The target was a tRNA-splicing endonuclease subunit Sen15 domain-containing protein from Calliphoridae.

Target sequence: MKFLTVIDDFKKLGCNQQAQCAVACRIYLDLILDKKYSSVDKCYDNSLQLLFFKAENIEKKKFIILPSLIVQELDLDIVNKLKRKELNDGSFLLALCDTSSNILYYRLFED

Starting nanobody (VHH), numbered sequentially along the chain: DVQLQASGGGSVQAGGSLRLSCVASQNISRFDIIGWYRQVPGSQRERVALIIGGDTFYAGSVEGRFTISRDNAKNSIYLQMNNLKPEDSAVYYCRAFSRGNYWGQGTQVTVSS

Co-folded model of the target and the binder:
Amino acid sequence: MKFLTVIDDFKKLGCNQQAQCAVACRIYLDLILDKKYSSVDKCYDNSLQLLFFKAENIEKKKFIILPSLIVQELDLDIVNKLKRKELNDGSFLLALCDTSSNILYYRLFED
Amino acid sequence: DVQLQASGGGSVQAGGSLRLSCVASQNISRFDIIGWYRQVPGSQRERVALIIGGDTFYAGSVEGRFTISRDNAKNSIYLQMNNLKPEDSAVYYCRAFSRGNYWGQGTQVTVSS
């Protein structure tokens, strides 16, 4: 799976922000190759200017996954806005990529 | 419906220390993200330190000098600030995030040369 092909997919969805595309690509590859999700759909919300993923794991559980770079300001207002737009699409995961390319996953909005 | 009360600010000489406290009106274990932000007049509010899922994250400018912690029994969030510099002068705000997005009222920190 090639990094440039995934970046091109994000650009075709409407994302013009190179840093966001790069972070999302790194996390996409982790979801497919390391975490072995059975499907990961690439999504872009133009009004929020936000790349995110709709994914299913091998147990058929659905996830909304938000990629983010930890050194940048985490925009929690945008997270809330996406949550309201994706009302019934499963659990929310925040995927944080640090400066050493380590990725940490945090479940949000759990009771 | 969640209220956050920040305190502990003040004036200190460069190299000094301060400890900020933030008391929540509800159990802080229910929040997904808690932390501290700061703002200098004319600038956007910037992240200082966060706790997410038991992990801590710091802005690069404060890493190694500041420590975020919490005490669930006291519903309190703390920021220990050591080796303070004039550029740390700002209004510091605590934040709690889950389904709602809650801010404290801020506490002023002033570091003189």

All structures and outcomes were computed by structure prediction, and none was confirmed by experiment.

Trial 1 introduced Arg95→Lys + Phe97→His into CDR3 of the nanobody, and the variant ranked far lower than the starting design. Arg95 had packed against target Leu76 and formed a salt bridge with Asp77, while Phe97 had lain against target Leu76, Val79, Asn80 and Phe109. The variant could not be placed reliably. Lysine retained the charge, but the more polar histidine may have suited this largely hydrophobic patch poorly.

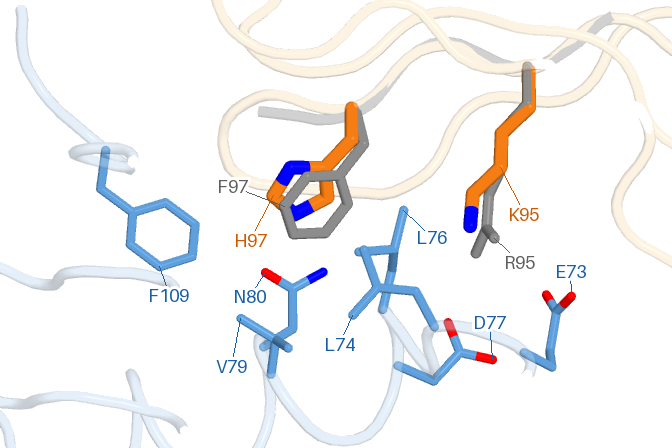
Arg95→Lys + Phe97→His overlaid on the earlier pose near target Leu76, Asp77 and Phe109, with old side chains in gray, new ones in orange and target residues in blue. Only one of the repeated predictions is pictured each time, with dashes for its possible hydrogen bonds; a bond that most other predictions lack is treated as absent in the text.

In trial 2, Ile33→Tyr + Ile52→Leu was strongly disfavored by the calculation. Ile33 in CDR1 had rested on target Leu76, and Ile52 in CDR2 on target Tyr106. No dependable pose emerged. The bulk of tyrosine or the different branching of leucine could have spoiled these nonpolar contacts.

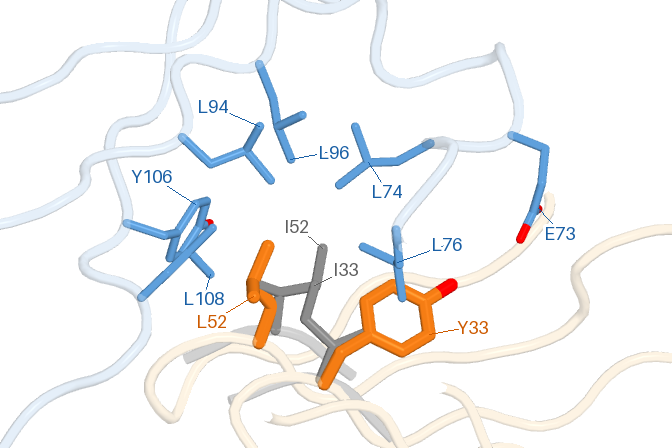
Ile33→Tyr + Ile52→Leu near target Leu76 and Tyr106.

Trial 3 tested Phe97→Leu + Ser98→Gly, which was predicted to bind worse. Phe97 had occupied the patch between the target's helix and Phe109, whereas Ser98 had only grazed target Asn80 and Phe109. The variant's placement was uncertain. Leucine preserved hydrophobicity and glycine may have loosened CDR3, but their effects could not be separated.

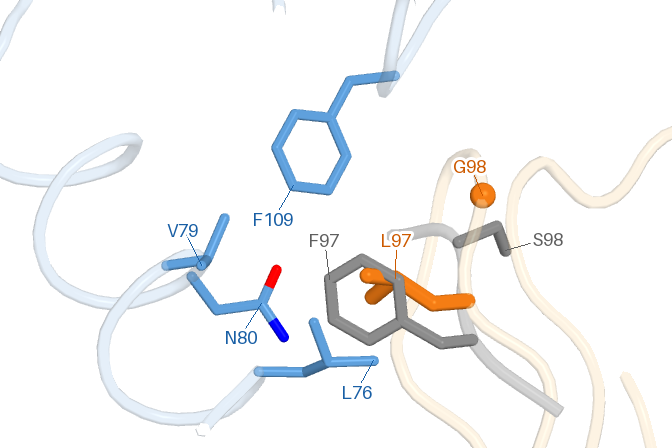
Phe97→Leu + Ser98→Gly beside target Leu76, Val79, Asn80 and Phe109.

With Asp32→Ile + Phe97→Asn, trial 4 was much less likely to bind, by the model. Asp32 in CDR1 had packed against target Leu108 and hydrogen-bonded to the backbone of Phe109, a bond that an isoleucine side chain cannot make. Asparagine also put a small polar group where the Phe97 ring had been. Either change could explain why no reliable complex was obtained.

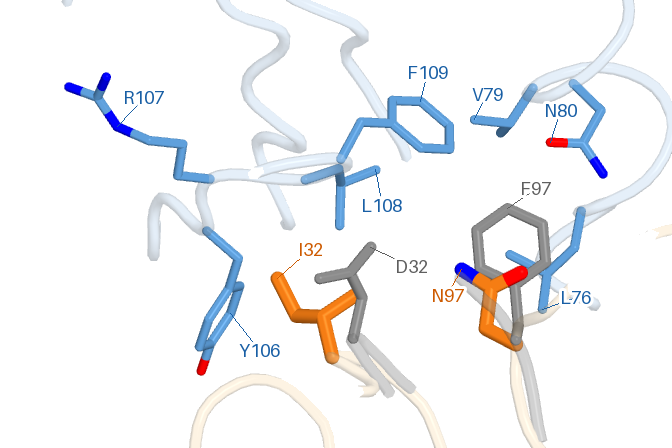
Asp32→Ile + Phe97→Asn overlaid on the earlier pose near target Val79, Leu108 and Phe109.

Trial 5 combined Gly54→Arg + Asn101→Thr and was predicted to bind better. Position 54 in CDR2 had no consistent contact with the target before or after mutation. In CDR3, Asn101 had hydrogen-bonded to target Asp77, whereas Thr101 only brushed Asp77 and Asn80. The contacts therefore did not explain the gain. Both mutations were carried forward as the current lead.

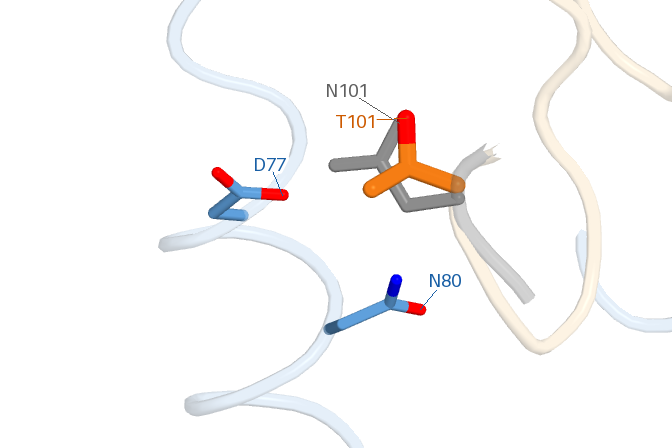
Asn101→Thr beside target Asp77 and Asn80.

In trial 6, Gly53→Tyr + Phe97→His ranked far lower than the current lead. Gly53 in CDR2 had made only glancing contact with target Tyr106, and a large ring there may have crowded the interface or strained the loop. Histidine again placed a polar ring at the nanobody's contact with target Leu76, Val79 and Phe109. As in trial 1, the pose was unresolved.

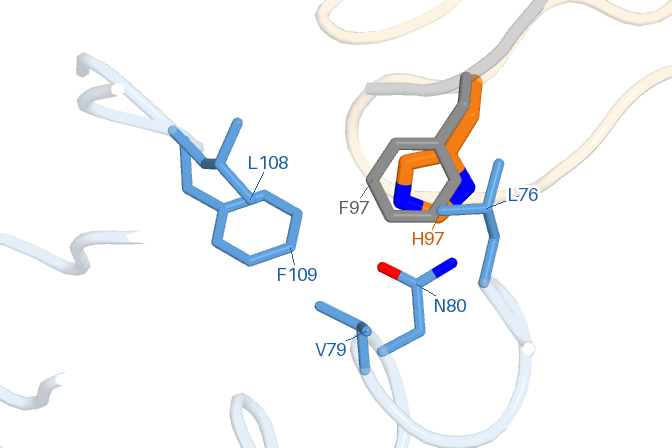
Phe97→His overlaid on the earlier pose near target Leu76, Val79 and Phe109.

Asp55→Met + Phe57→Met, in trial 7, was markedly inferior by the score. Within CDR2, Asp55 had packed against and hydrogen-bonded to target Tyr106, while Phe57 had covered target Ile70, Leu96, Leu104 and Tyr106. No trustworthy pose was found. Flexible methionines were probably poor substitutes for a carboxylate and a rigid, flat ring on this surface, formed mostly by strands.

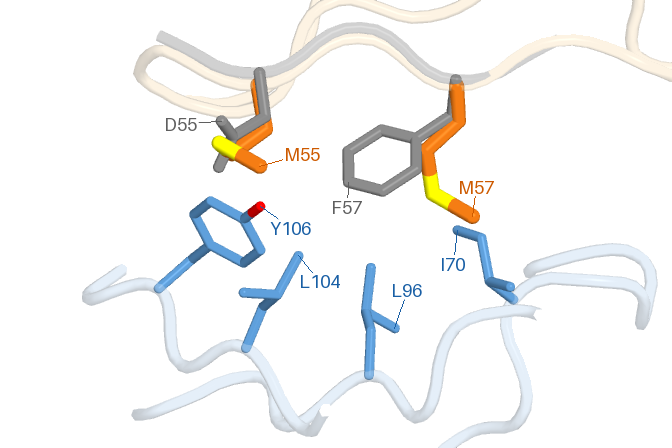
Asp55→Met + Phe57→Met overlaid on the earlier pose near target Ile70, Leu96, Leu104 and Tyr106.

Trial 8 introduced Ile52→Glu + Gly100→Ser, a pair predicted to bind much worse. Ile52 had packed against target Tyr106, and Gly100 in CDR3 had scarcely reached target Asn80. The model gave no reliable placement. A charge beside the target's leucine-rich strands was a plausible cause, although losing glycine could also have altered CDR3.

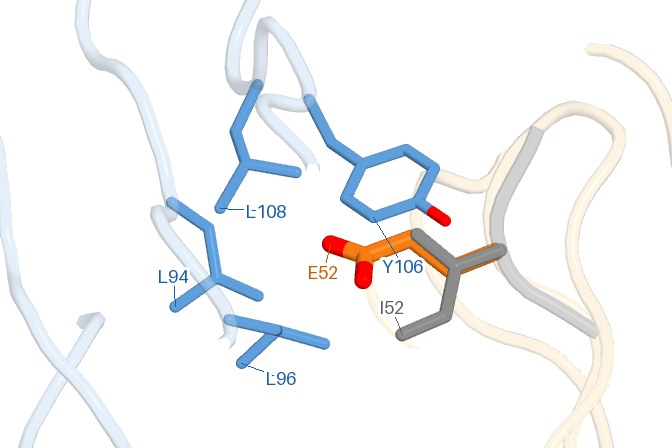
Ile52→Glu overlaid on the earlier pose near target Leu94, Leu96, Tyr106 and Leu108.

In trial 9, Arg99→Lys + Thr101→Asn was disfavored by the calculation. Arg99 in CDR3 had formed a salt bridge with target Asp111, despite lying near the like charge of Lys83; Lys99 merely grazed target Asn80 and Phe109. Asn101 regained its hydrogen bond to target Asp77. However, the pose shifted, and the nanobody lost both the Arg47 hydrogen bond to the backbone of target Ile70 and the Phe57 contact with target Leu96. These losses may have outweighed the restored bond.

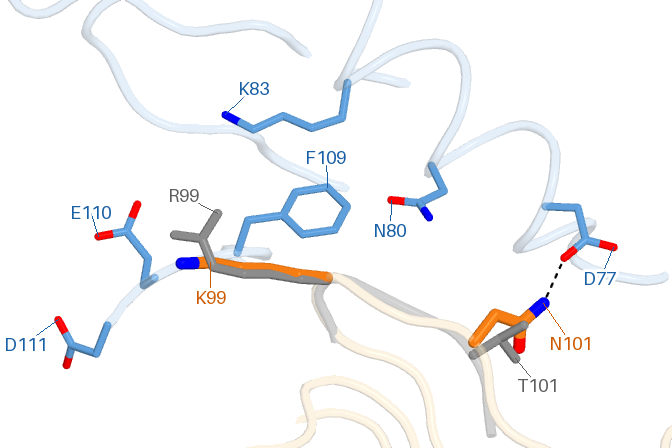
Arg99→Lys + Thr101→Asn near target Asp77, Asn80, Lys83 and Asp111.

Trial 10 applied Ile33→Tyr + Ile52→Leu to the current lead, and the variant ranked far lower. The isoleucines had still been packing against target Leu76 and Tyr106, respectively, and their replacement again left the pose undetermined. The mutations adopted in trial 5 thus did not make this pair tolerable.

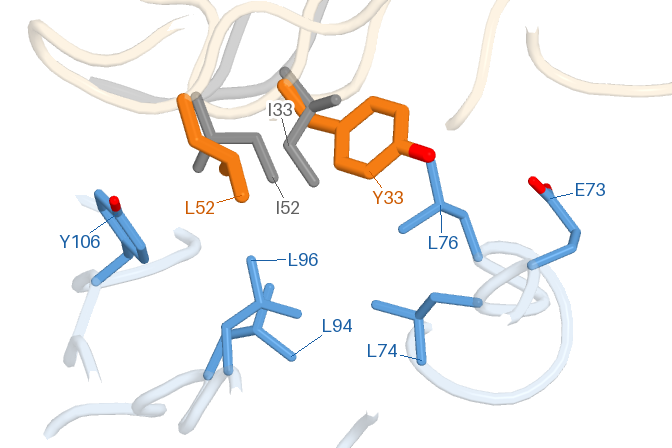
Ile33→Tyr + Ile52→Leu near target Leu76, Leu96 and Tyr106.

With Ile34→Val + Phe97→Leu, trial 11 was predicted to bind much better. Position 34 in CDR1 made no consistent target contact with either side chain. Leu97 kept the packing against target Val79, Asn80 and Phe109 but no longer reached Leu76. Nanobody Thr101 now packed against target Leu76 and hydrogen-bonded to Asp77, and nanobody Asp32 gained packing against target Phe109. The salt bridge between nanobody Arg99 and target Asp111 was lost.

The smaller leucine may have let neighboring residues settle closer to the target. Because it had been disfavored alongside Gly98 in trial 3, any benefit apparently depended on context, and Val34 may have contributed indirectly. Both mutations joined the current lead.

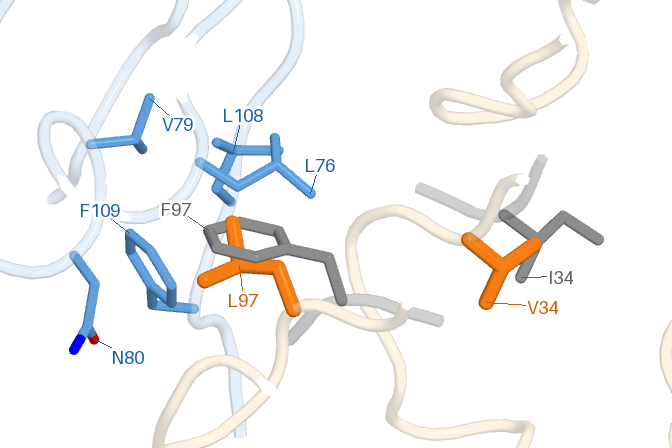
Ile34→Val + Phe97→Leu near target Leu76, Val79, Asn80 and Phe109.

Trial 12 tested Arg99→Ser + Thr101→Ile, which was inferior by the score. Both Arg99 and Ser99 made only marginal contact with target Asn80 and Lys83. Ile101 retained the packing of Thr101 against target Leu76 and Asn80, but it lay against Asp77 without the hydrogen bond. Covering a carboxylate with a nonpolar group was a likely cost.

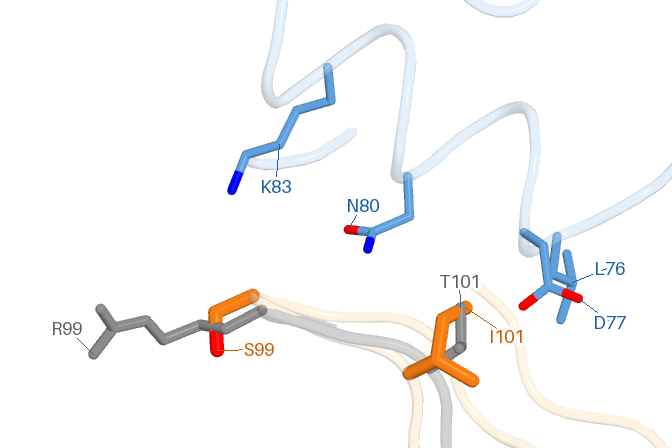
Arg99→Ser + Thr101→Ile beside target Leu76, Asp77, Asn80 and Lys83.

In trial 13, Asp55→Phe + Phe57→Trp was far less likely to bind, by the model. Asp55 had hydrogen-bonded to target Tyr106, and Phe57 had been resting on target Ile70 and Leu104. The complex could not be modelled with confidence. As in trial 7, the hydrogen-bonding side chain was removed, and the larger rings may also have been hard to accommodate.

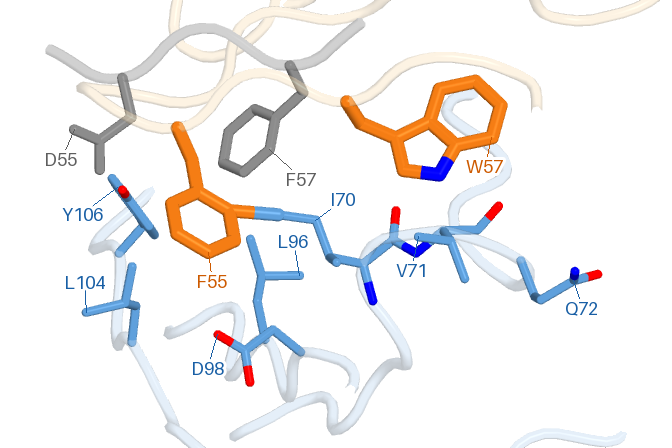
Asp55→Phe + Phe57→Trp near target Ile70, Leu104 and Tyr106.

Ile52→Gln + Phe57→Thr, in trial 14, was strongly disfavored by the calculation. Polar side chains replaced the nonpolar groups that had met target Tyr106, Ile70 and Leu104, and no dependable pose resulted. Together with the earlier CDR2 variants, this suggested that the surface required both hydrophobicity and a matching shape.

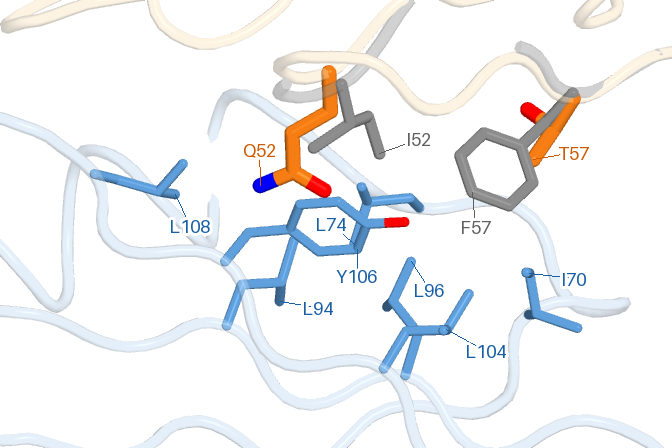
Ile52→Gln + Phe57→Thr overlaid on the earlier pose near target Ile70, Leu104 and Tyr106.

Trial 15 combined Gly53→Tyr + Gly100→Thr and ranked far lower than the current lead. The glycines had only skimmed target Tyr106 and Asn80, respectively, yet the variant had no well-defined placement. Their value may have lain in leaving space, or in allowing backbone conformations that other residues adopt poorly.

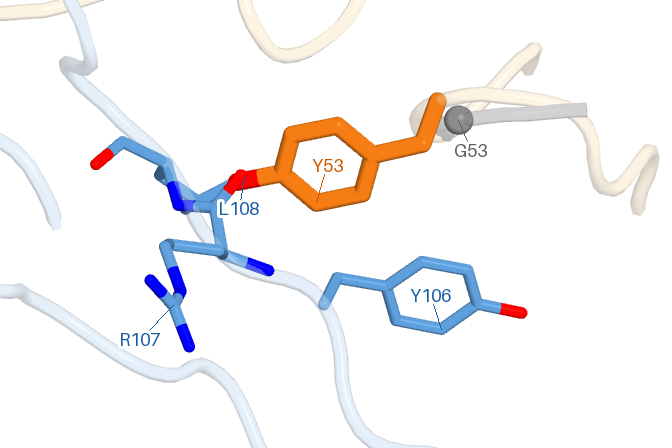
Gly53→Tyr overlaid on the earlier pose near target Tyr106, Arg107 and Leu108.

In trial 16, Gly53→Arg + Thr101→Ser was predicted to bind much worse. Unlike glycine, Arg53 packed against target Tyr106 and hydrogen-bonded to the backbone of Arg107. Ser101 kept the hydrogen bond to target Asp77 but, lacking threonine's methyl group, no longer packed against Leu76 and Asn80. Nanobody Leu97 exchanged its contact with target Asn80 for one with Leu76, and nanobody Phe57 lost target Ile70. The new contacts apparently did not offset the disturbed packing.

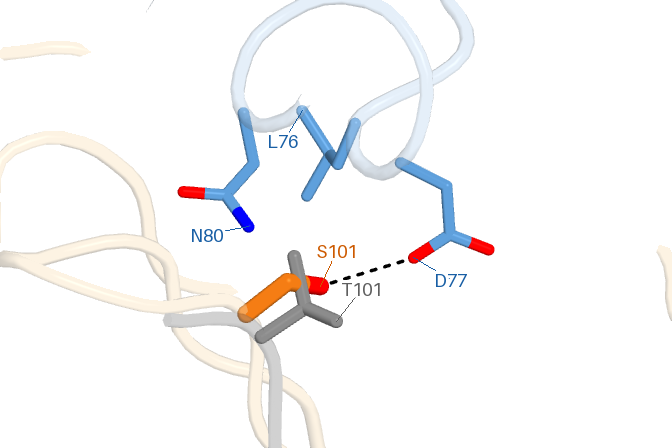
Thr101→Ser beside target Leu76, Asp77 and Asn80.

Trial 17 introduced Ile33→Leu + Thr101→Asn, which was greatly inferior by the score. Ile33 and Thr101 had both packed against target Leu76, with Thr101 also contacting Asn80 and hydrogen-bonding to Asp77. The variant's pose was uncertain. Replacing both β-branched side chains may have disrupted the fit around target Leu76.

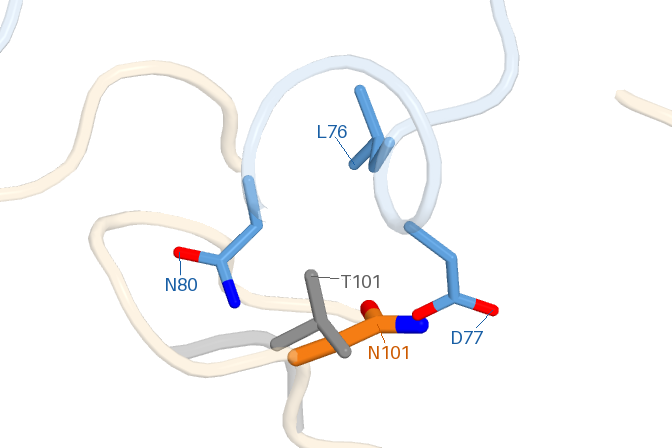
Thr101→Asn overlaid on the earlier pose near target Leu76, Asp77 and Asn80.

The best design overall came from trial 11 and carried Ile34→Val + Gly54→Arg + Phe97→Leu + Asn101→Thr. It ranked far higher than the starting nanobody, and its interface was predicted with moderate confidence.

Final sequence: DVQLQASGGGSVQAGGSLRLSCVASQNISRFDIVGWYRQVPGSQRERVALIIGRDTFYAGSVEGRFTISRDNAKNSIYLQMNNLKPEDSAVYYCRALSRGTYWGQGTQVTVSS

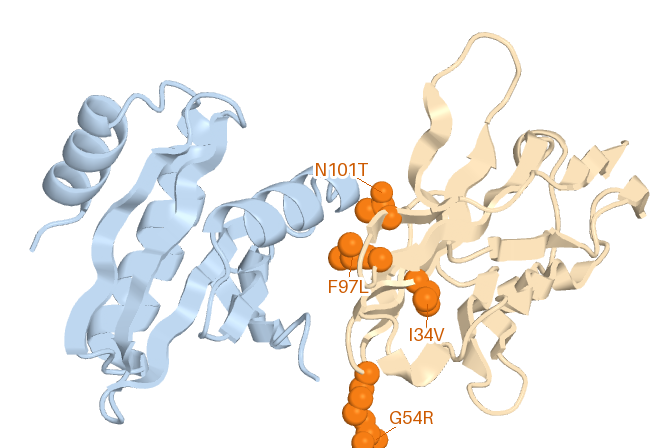
The final complex, with the target in pale blue, the nanobody in pale orange and side chains that differ from the start as orange spheres.

Because mutations were always tested in pairs, the preferences at individual positions remained inferences. Against the target's helix and nearby Phe109, the predictions favored a hydrophobic side chain at nanobody position 97, with leucine in the best design. They also favored Thr101, able both to pack against target Leu76 and to hydrogen-bond to Asp77. Nanobody Ile33 and Arg95 completed the packing around target Leu76, and Arg95 supplied a positive partner for target Asp77.

On the target's strands and adjoining loops, the predictions favored keeping nonpolar Ile52 and hydrogen-bonding Asp55 against target Tyr106, and the Phe57 ring against target Ile70 and Leu104. Nanobody Asp32 hydrogen-bonded to the backbone of target Phe109, as framework Arg47, which was never varied, did to that of target Ile70 and Gln72. The predictions disfavored variants with polar residues at nanobody positions 52, 57 or 97, nonpolar residues at 32 or 55, or replacements for Gly53 or Gly100. Even pairs containing conservative changes at 33, 52, 57 or 101 ranked lower, suggesting that this target required the shape of each side chain to be matched as well as its chemistry.